Substitutions in a minibinder directed at a Parvularcula DUF2384 protein

The site on this target, a DUF2384 domain-containing protein from Parvularcula, posed a mixed chemical problem. Its largely helical surface placed nonpolar side chains and glycines among lysines, arginines and some acidic residues, so a binder had to cover hydrophobic surface without stranding the neighbouring charges. All structures and binding effects were computed, and none was measured experimentally.

Target sequence: MLQPISPLPLRPVTPPDTILTDPVRRRAGGAGAIKLFARLCERWGLSIDEQRALLGDVSRPTYHRWRKAAEAGGTVELTRDQMERVSLCLGIEKGLKTIFARDEAGLRWLKAANTDLPFGGHAPIEVMMQGGLFALHRTRAYLDAWRGGR

Starting 72-residue binder: DDDDDDDDDDDDDDDYEFYKKFKGKKFPKDADDVLDLFDKVLDENSNMKNPLSDAQLLEYLIQKLQELEKAQ

In silico complex, binder last:
Amino acid sequence: MLQPISPLPLRPVTPPDTILTDPVRRRAGGAGAIKLFARLCERWGLSIDEQRALLGDVSRPTYHRWRKAAEAGGTVELTRDQMERVSLCLGIEKGLKTIFARDEAGLRWLKAANTDLPFGGHAPIEVMMQGGLFALHRTRAYLDAWRGGR
Amino acid sequence: DDDDDDDDDDDDDDDYEFYKKFKGKKFPKDADDVLDLFDKVLDENSNMKNPLSDAQLLEYLIQKLQELEKAQ
């Protein structure tokens, strides 16, 4: 006689991040995302070209159009990859503020050559600009591991 | 050779020049408010028992920006 297996509901390991996975929310939030991203990049002292690199080499005319639209209350439509890059950059800033008592120290860390394994002698910001979405995830996880490894 | 000829940069940068001229206008003031909000939310999130994920934090900040813009 087969004993019925109780159907445990298969719960997702994480709920979907709705702004990343929902195209409607991505479209509704794109202008705000660009505004936040641009201000973060200004705080980090990044040139427009460096900001474009963090977004996956968005073209200069497209990025300019996005910044203009974001300021004018218009719509910016980001891909899932681009919105995730914005999200990770905010998470990296969050990590830096958690680890460093002063903003200047966090910014210095971001820009200083780092011989630890994920950075290979490059500054973390350089790895973030050149290494694709995976590099942003690695940098983000590095800061979580740093905080958690006390 | 001379100092060169930047004077006829094409019109492809007109929107970029507009953005540069936006400096010092109302938007930079609103940008300072955004940075203050940003810092407050990051500090609050750092101290929460169940902190927001990065994507949740982004969405929350966007919603707060939209509220601030509508209050103008």

Each variant carried two binder substitutions and was compared with the template, the best design up to that point. Substitutions were carried forward only where stated.

1. F to M at position 27 was paired with L to I at position 58. Loop residue F27 had no lasting target contact, while L58, in helix 4, lay against target A33, M83, V86, S87 and L90. Modelled in complex, the variant seemed no different as a binder. It settled differently, with I58 retaining V86, S87 and L90, which suggested that a branched aliphatic isomer covered enough of this patch.

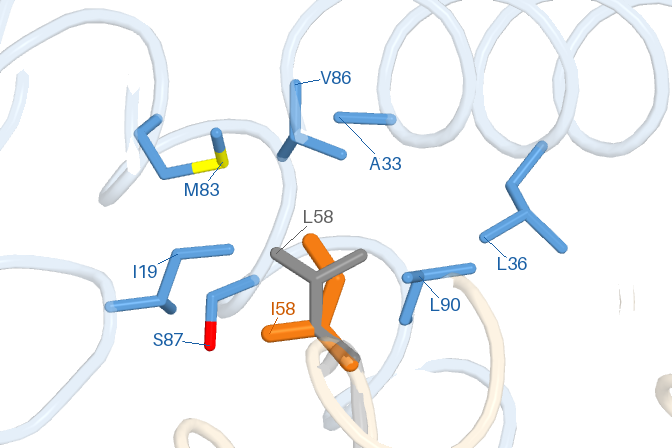
L to I at position 58 near target A33, M83, V86, S87 and L90, with the old side chain gray, the new one orange and target residues blue. The close-ups each come from a single predicted structure, whose polar contacts are dashed; the discussion ignores those that don't recur across predictions.

2. Helix 4 received L to R at position 65 and Q to M at position 66. L65 had touched target L36, and Q66 had hydrogen-bonded to the target backbone at A28. Predicted affinity was lower. R65 sat near target K35, and M66 found no partner. Charge repulsion and the lost hydrogen bond were both plausible causes.

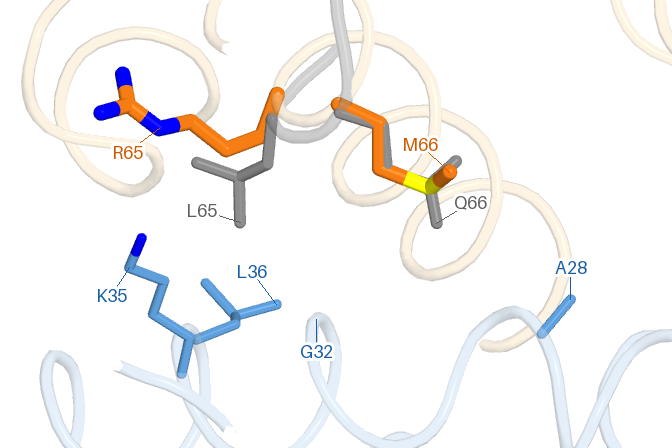
L to R at position 65 and Q to M at position 66, with target A28, G32, K35 and L36.

3. Helix 3 received A to E at position 31 and S to D at position 46. A31 had grazed target R39, and S46 had no regular partner. The variant was expected to bind as avidly as the template. E31 formed a salt bridge with R39 but also approached target E71, so attraction and repulsion may have cancelled. D46 only brushed target T98.

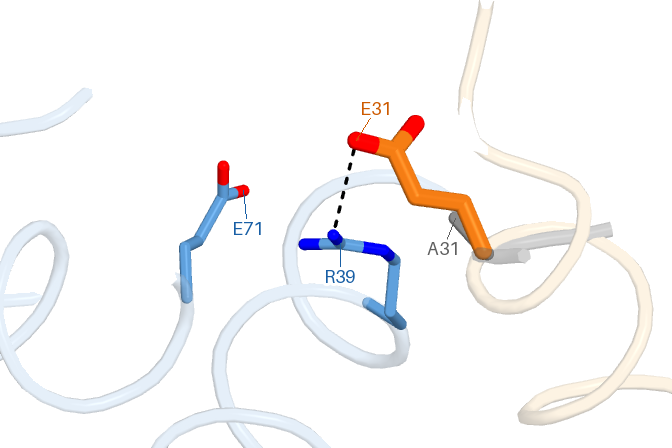
A to E at position 31, with target R39 and E71.

4. Y to R at position 16 accompanied D to N at position 54. Loop residue Y16 lay outside the interface. D54, in helix 4, had formed salt bridges with target K94 and R140 and a backbone hydrogen bond with target S87. The prediction flagged a possible affinity loss. R16 made no contact, and N54 only skimmed its neighbours. The neutral amide could not form salt bridges, a likely reason.

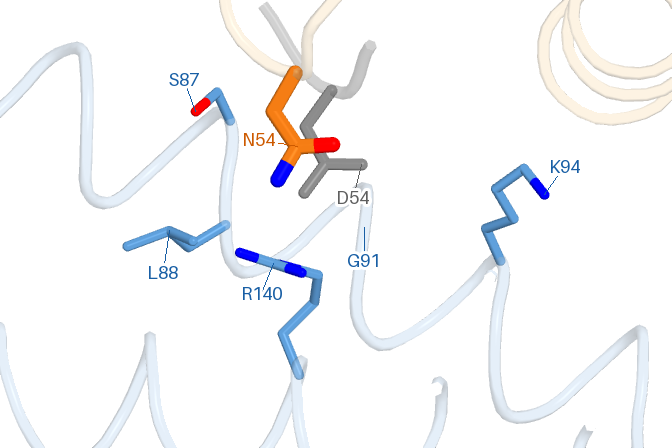
D to N at position 54, with target S87, L88, G91, K94 and R140.

5. Y to W at position 19, a non-contacting site in helix 2, was combined with D to N at position 54, again replacing the partner of target K94 and R140. The pair was predicted to be affinity-reducing. W19 stayed off the target, while N54 kept the S87 hydrogen bond but neither salt bridge. Two declines sharing this substitution pointed to the missing charge.

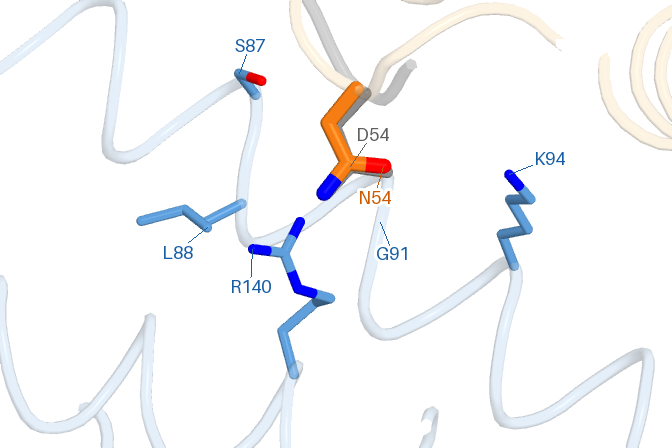
D to N at position 54 in this variant, with target S87, K94 and R140.

6. D to A at position 15 was paired with L to W at position 42. Loop residue D15 had no partner; L42, in helix 3, rested against target K94 and K97. The modelled variant seemed a weaker binder. A15 made no contact, W42 retained only K94, and binder F38 lost target E93. The indole was perhaps too bulky to lie along the lysines' aliphatic stems.

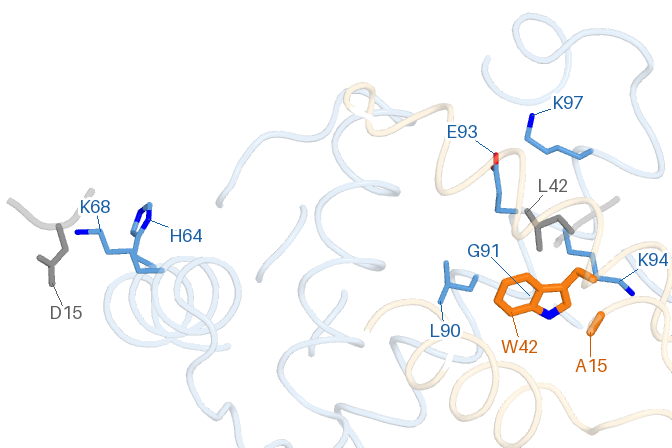
L to W at position 42 and D to A at position 15, with target H64, E93, K94 and K97.

7. Helix 4 received L to A at position 58 and L to N at position 65. L58 had covered the target patch around M83 and V86, and L65 had touched target L36. Computed affinity fell. A58 reached only target S87, N65 grazed target K35, and binder D54 lost its salt bridge to target K94. Removing two leucines probably thinned the hydrophobic face, although neither could be blamed alone.

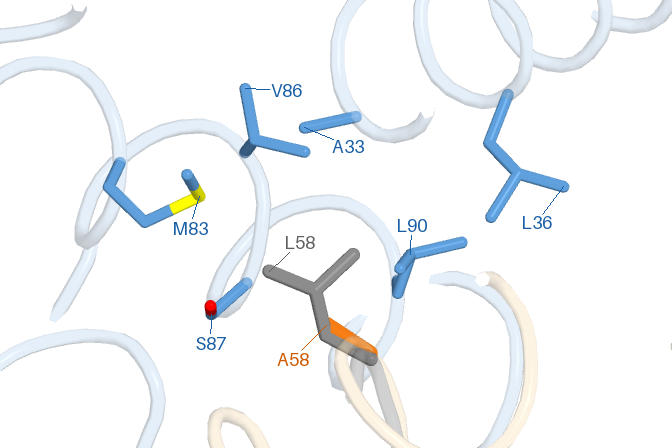
L to A at position 58, with target A33, M83, V86, S87 and L90.

8. D to H at position 15, outside the interface, accompanied E to L at position 59 in helix 4. E59 had touched target I19 and paired with target R25. The variant was expected to bind about as avidly as the template. H15 made no contact, while L59 lay against both I19 and R25, and binder I62 also reached I19. Nonpolar contact may have offset the lost salt bridge.

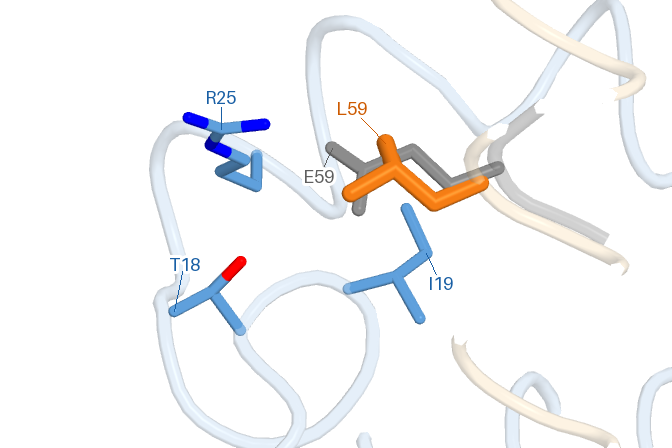
E to L at position 59, with target T18, I19 and R25.

9. Y to D at the non-contacting position 16 was combined with I to Y at position 62. I62, in helix 4, had fitted against target G29, G32 and A33. The prediction flagged a possible affinity loss, and a large one. D16 found no partner. Y62 left A33 and reached target I19 and A28, while binder D54 and A55 lost their backbone hydrogen bonds to target S87. Glycines let helices approach closely, and the ring probably disturbed that fit.

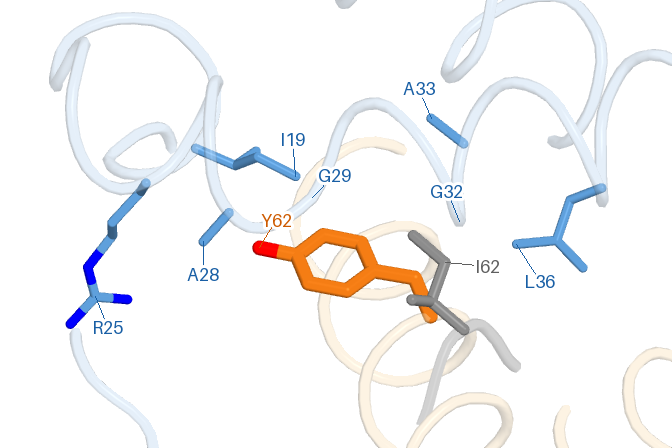
I to Y at position 62, with target I19, A28, G29, G32 and A33.

10. L to Q at position 42 was paired with D to T at position 54. L42 had touched target K94 and K97; D54 had bridged target K94 and R140. The pair was predicted to be strongly affinity-reducing. Q42 kept only K94, T54 touched only target S87, and binder D39 lost its salt bridge to target R43. The decline fitted a need for charge at position 54, though the polar glutamine may have contributed.

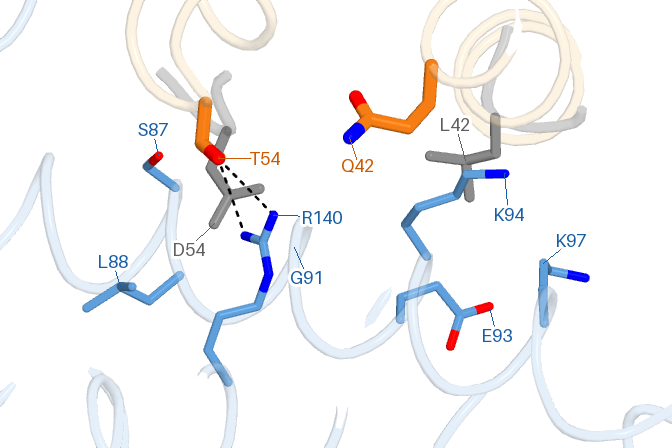
D to T at position 54 and L to Q at position 42, with target S87, K94, K97 and R140.

11. D to F at position 7 accompanied F to I at position 38. Loop residue D7 had no partner; F38, in helix 3, touched target L40, L90 and E93. The modelled variant seemed a much stronger binder and became the template. F7 made no steady contact. The binder repositioned, with I38 against target L36 and L90 and binder L61 also reaching L90, although the backbone hydrogen bonds to target S87 disappeared. The smaller side chain plausibly nested better among the leucines, but an indirect effect of F7 was not excluded.

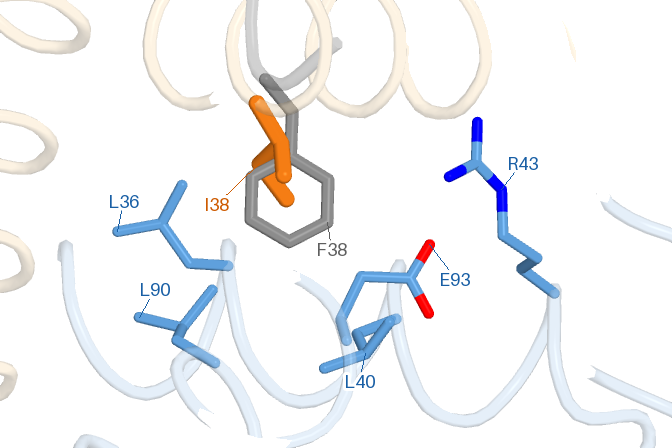
F to I at position 38, with target L36, L40, L90 and E93.

12. D to E at position 13 was combined with Y to E at position 19. D13, in helix 1, had no partner, and Y19 had only brushed target E42. Predicted affinity was essentially the same. Neither glutamate engaged the target, consistent with both positions being peripheral.

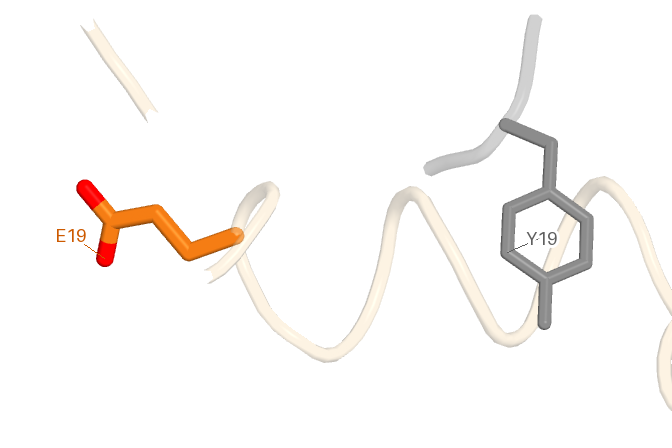
Y to E at position 19, with the old binder overlaid on the new pose and no target residue near enough to draw.

13. D to H at the non-contacting position 13 was paired with N to M at position 45. N45, in helix 3, had grazed target K94. The variant was expected to bind as avidly as the template. H13 remained unengaged, while M45 lay against K94. Uncharged contact with this lysine apparently added little.

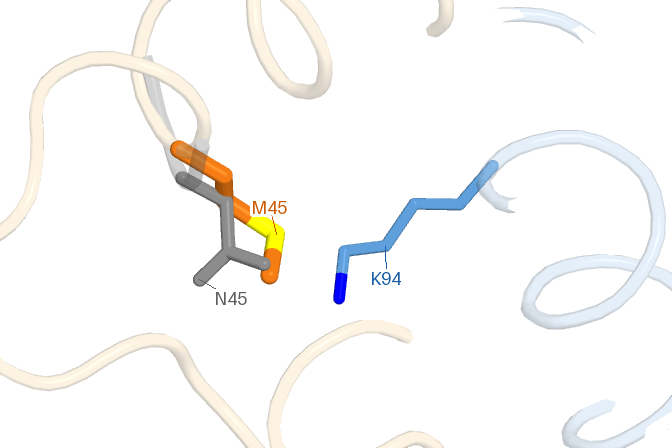
N to M at position 45, with target K94.

14. N to D at position 45 accompanied Y to K at position 60. N45 had lightly touched target K94; Y60, in helix 4, had no partner. The prediction flagged a possible affinity gain, and this variant became the template. D45 formed a salt bridge with K94, and binder S46 gained a hydrogen bond to target T98. Since methionine had not helped, the charge pair was the likely explanation, although K60, which made no contact, was not tested separately.

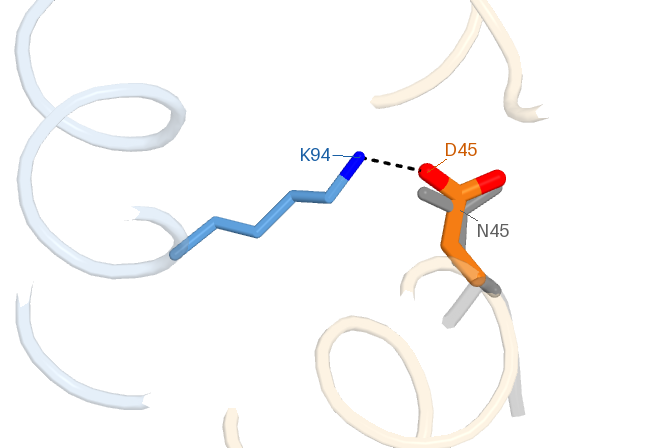
N to D at position 45, with target K94.

15. Helix 3 received A to K at position 31 and L to I at position 42. A31 had grazed target R39, and L42 now touched target E93 and K94. The pair was predicted to be affinity-neutral. K31 made no contact, while I42 kept both partners and added target K97. An aliphatic residue of similar size seemed to serve equally well.

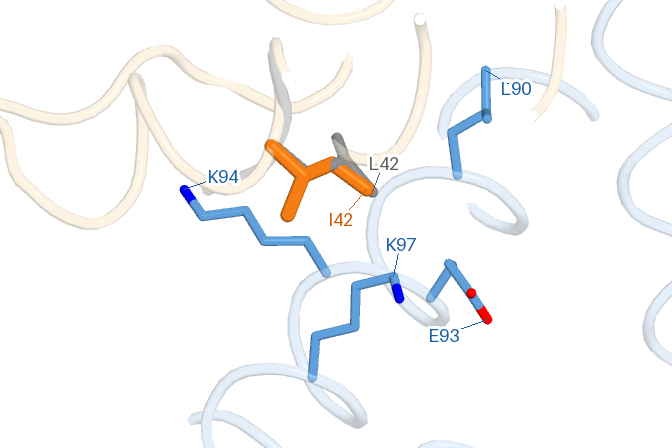
L to I at position 42, with target L90, E93, K94 and K97.

16. S to N at position 46 was combined with L to A at position 58. S46 had hydrogen-bonded to target T98; L58 had covered target A33, M83, V86 and S87. The modelled variant seemed no different as a binder. A58 kept only S87, but N46 retained the T98 bond and added one to the backbone of target K94. Either these polar contacts compensated, or this template depended little on the leucine.

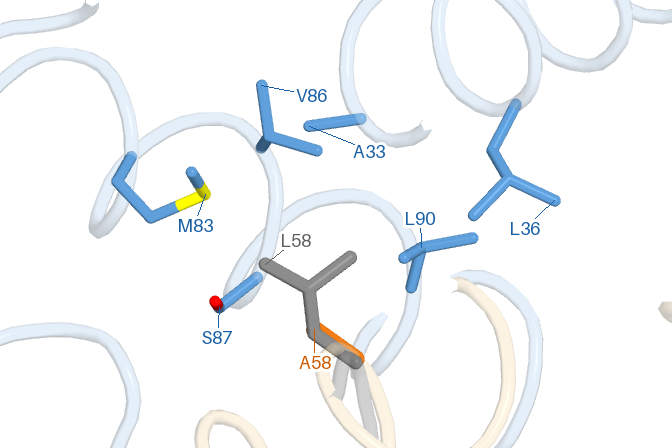
L to A at position 58, with target A33, M83, V86 and S87.

17. D to E at position 14 was paired with L to P at position 58. D14, in helix 1, had formed a salt bridge with target R60, and L58 had covered the target M83 patch. Computed affinity was lower. E14 lost the bridge, P58 met target I19, S87 and L90, and binder I38 lost L90. Proline lacks a backbone amide hydrogen and may have distorted helix 4.

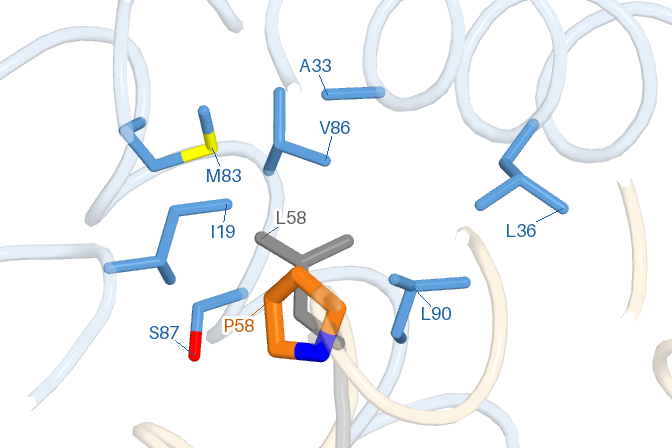
L to P at position 58, with target I19, M83, V86, S87 and L90.

18. D to G at position 14 accompanied F to E at position 18. D14 had paired with target R60; F18, in helix 2, had no partner. The variant was expected to bind as avidly as the template. Neither new residue engaged the target. The R60 bridge thus appeared dispensable, further implicating proline in the preceding variant.

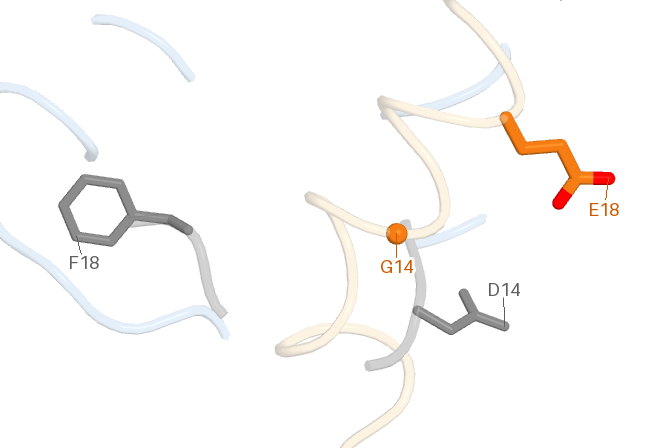
D to G at position 14 and F to E at position 18, with the old binder overlaid on the new pose and no target residue near enough to draw.

19. Helix 4 received L to W at position 58 and I to S at position 62. L58 had covered the target M83 patch, and I62 had fitted against target G29, G32 and A33. The prediction flagged a possible large affinity loss. W58 spread onto target I19, G29 and L90, S62 only skimmed target G29 and L36, and binder I38 lost L90. Crowding by tryptophan, the loss of isoleucine's close fit, or both could have been responsible.

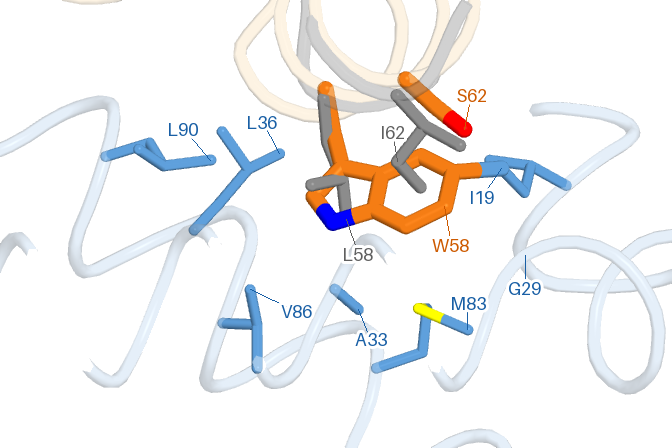
L to W at position 58 and I to S at position 62, with target G29, A33, L36, M83, V86 and L90.

The best design overall was variant 14, predicted to bind far more strongly than the starting binder, with a confidently modelled interface. It carried D to F at position 7, F to I at position 38, N to D at position 45 and Y to K at position 60.

Final sequence: DDDDDDFDDDDDDDDYEFYKKFKGKKFPKDADDVLDLIDKVLDEDSNMKNPLSDAQLLEKLIQKLQELEKAQ

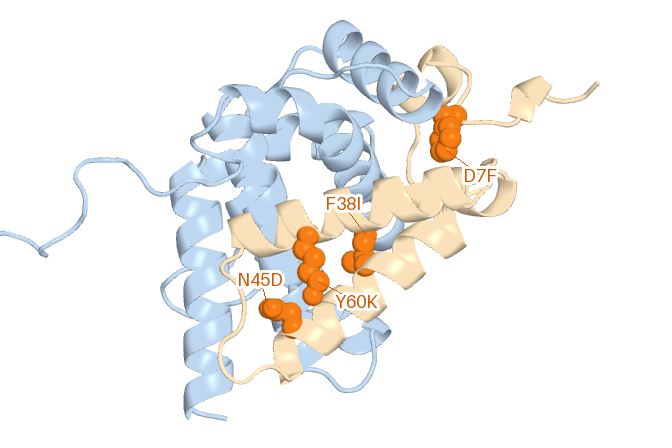
The final complex, with the target pale blue, the binder pale orange and side chains that differ from the start as orange spheres.

For this target, the predictions favored medium-sized aliphatic side chains on helices 3 and 4. Binder I38, L61 and L65 gathered around target L36, I62 fitted against target G29, G32 and A33, and L58 covered target M83 and V86. Position 42 accepted leucine or isoleucine, and position 58 tolerated isoleucine and, in one setting, alanine. Around this core they favored acidic residues facing basic ones, most clearly binder D54 at target R140 and probably binder D45 at target K94. Charge pairs at binder positions 14, 31 and 59 appeared optional.

The predictions argued against neutralizing position 54. With less certainty, because substitutions came in pairs, they also disfavored large aromatics at positions 38, 42, 58 and 62, proline at 58, serine at 62, glutamine at 42, and arginine or asparagine at 65 beside target K35.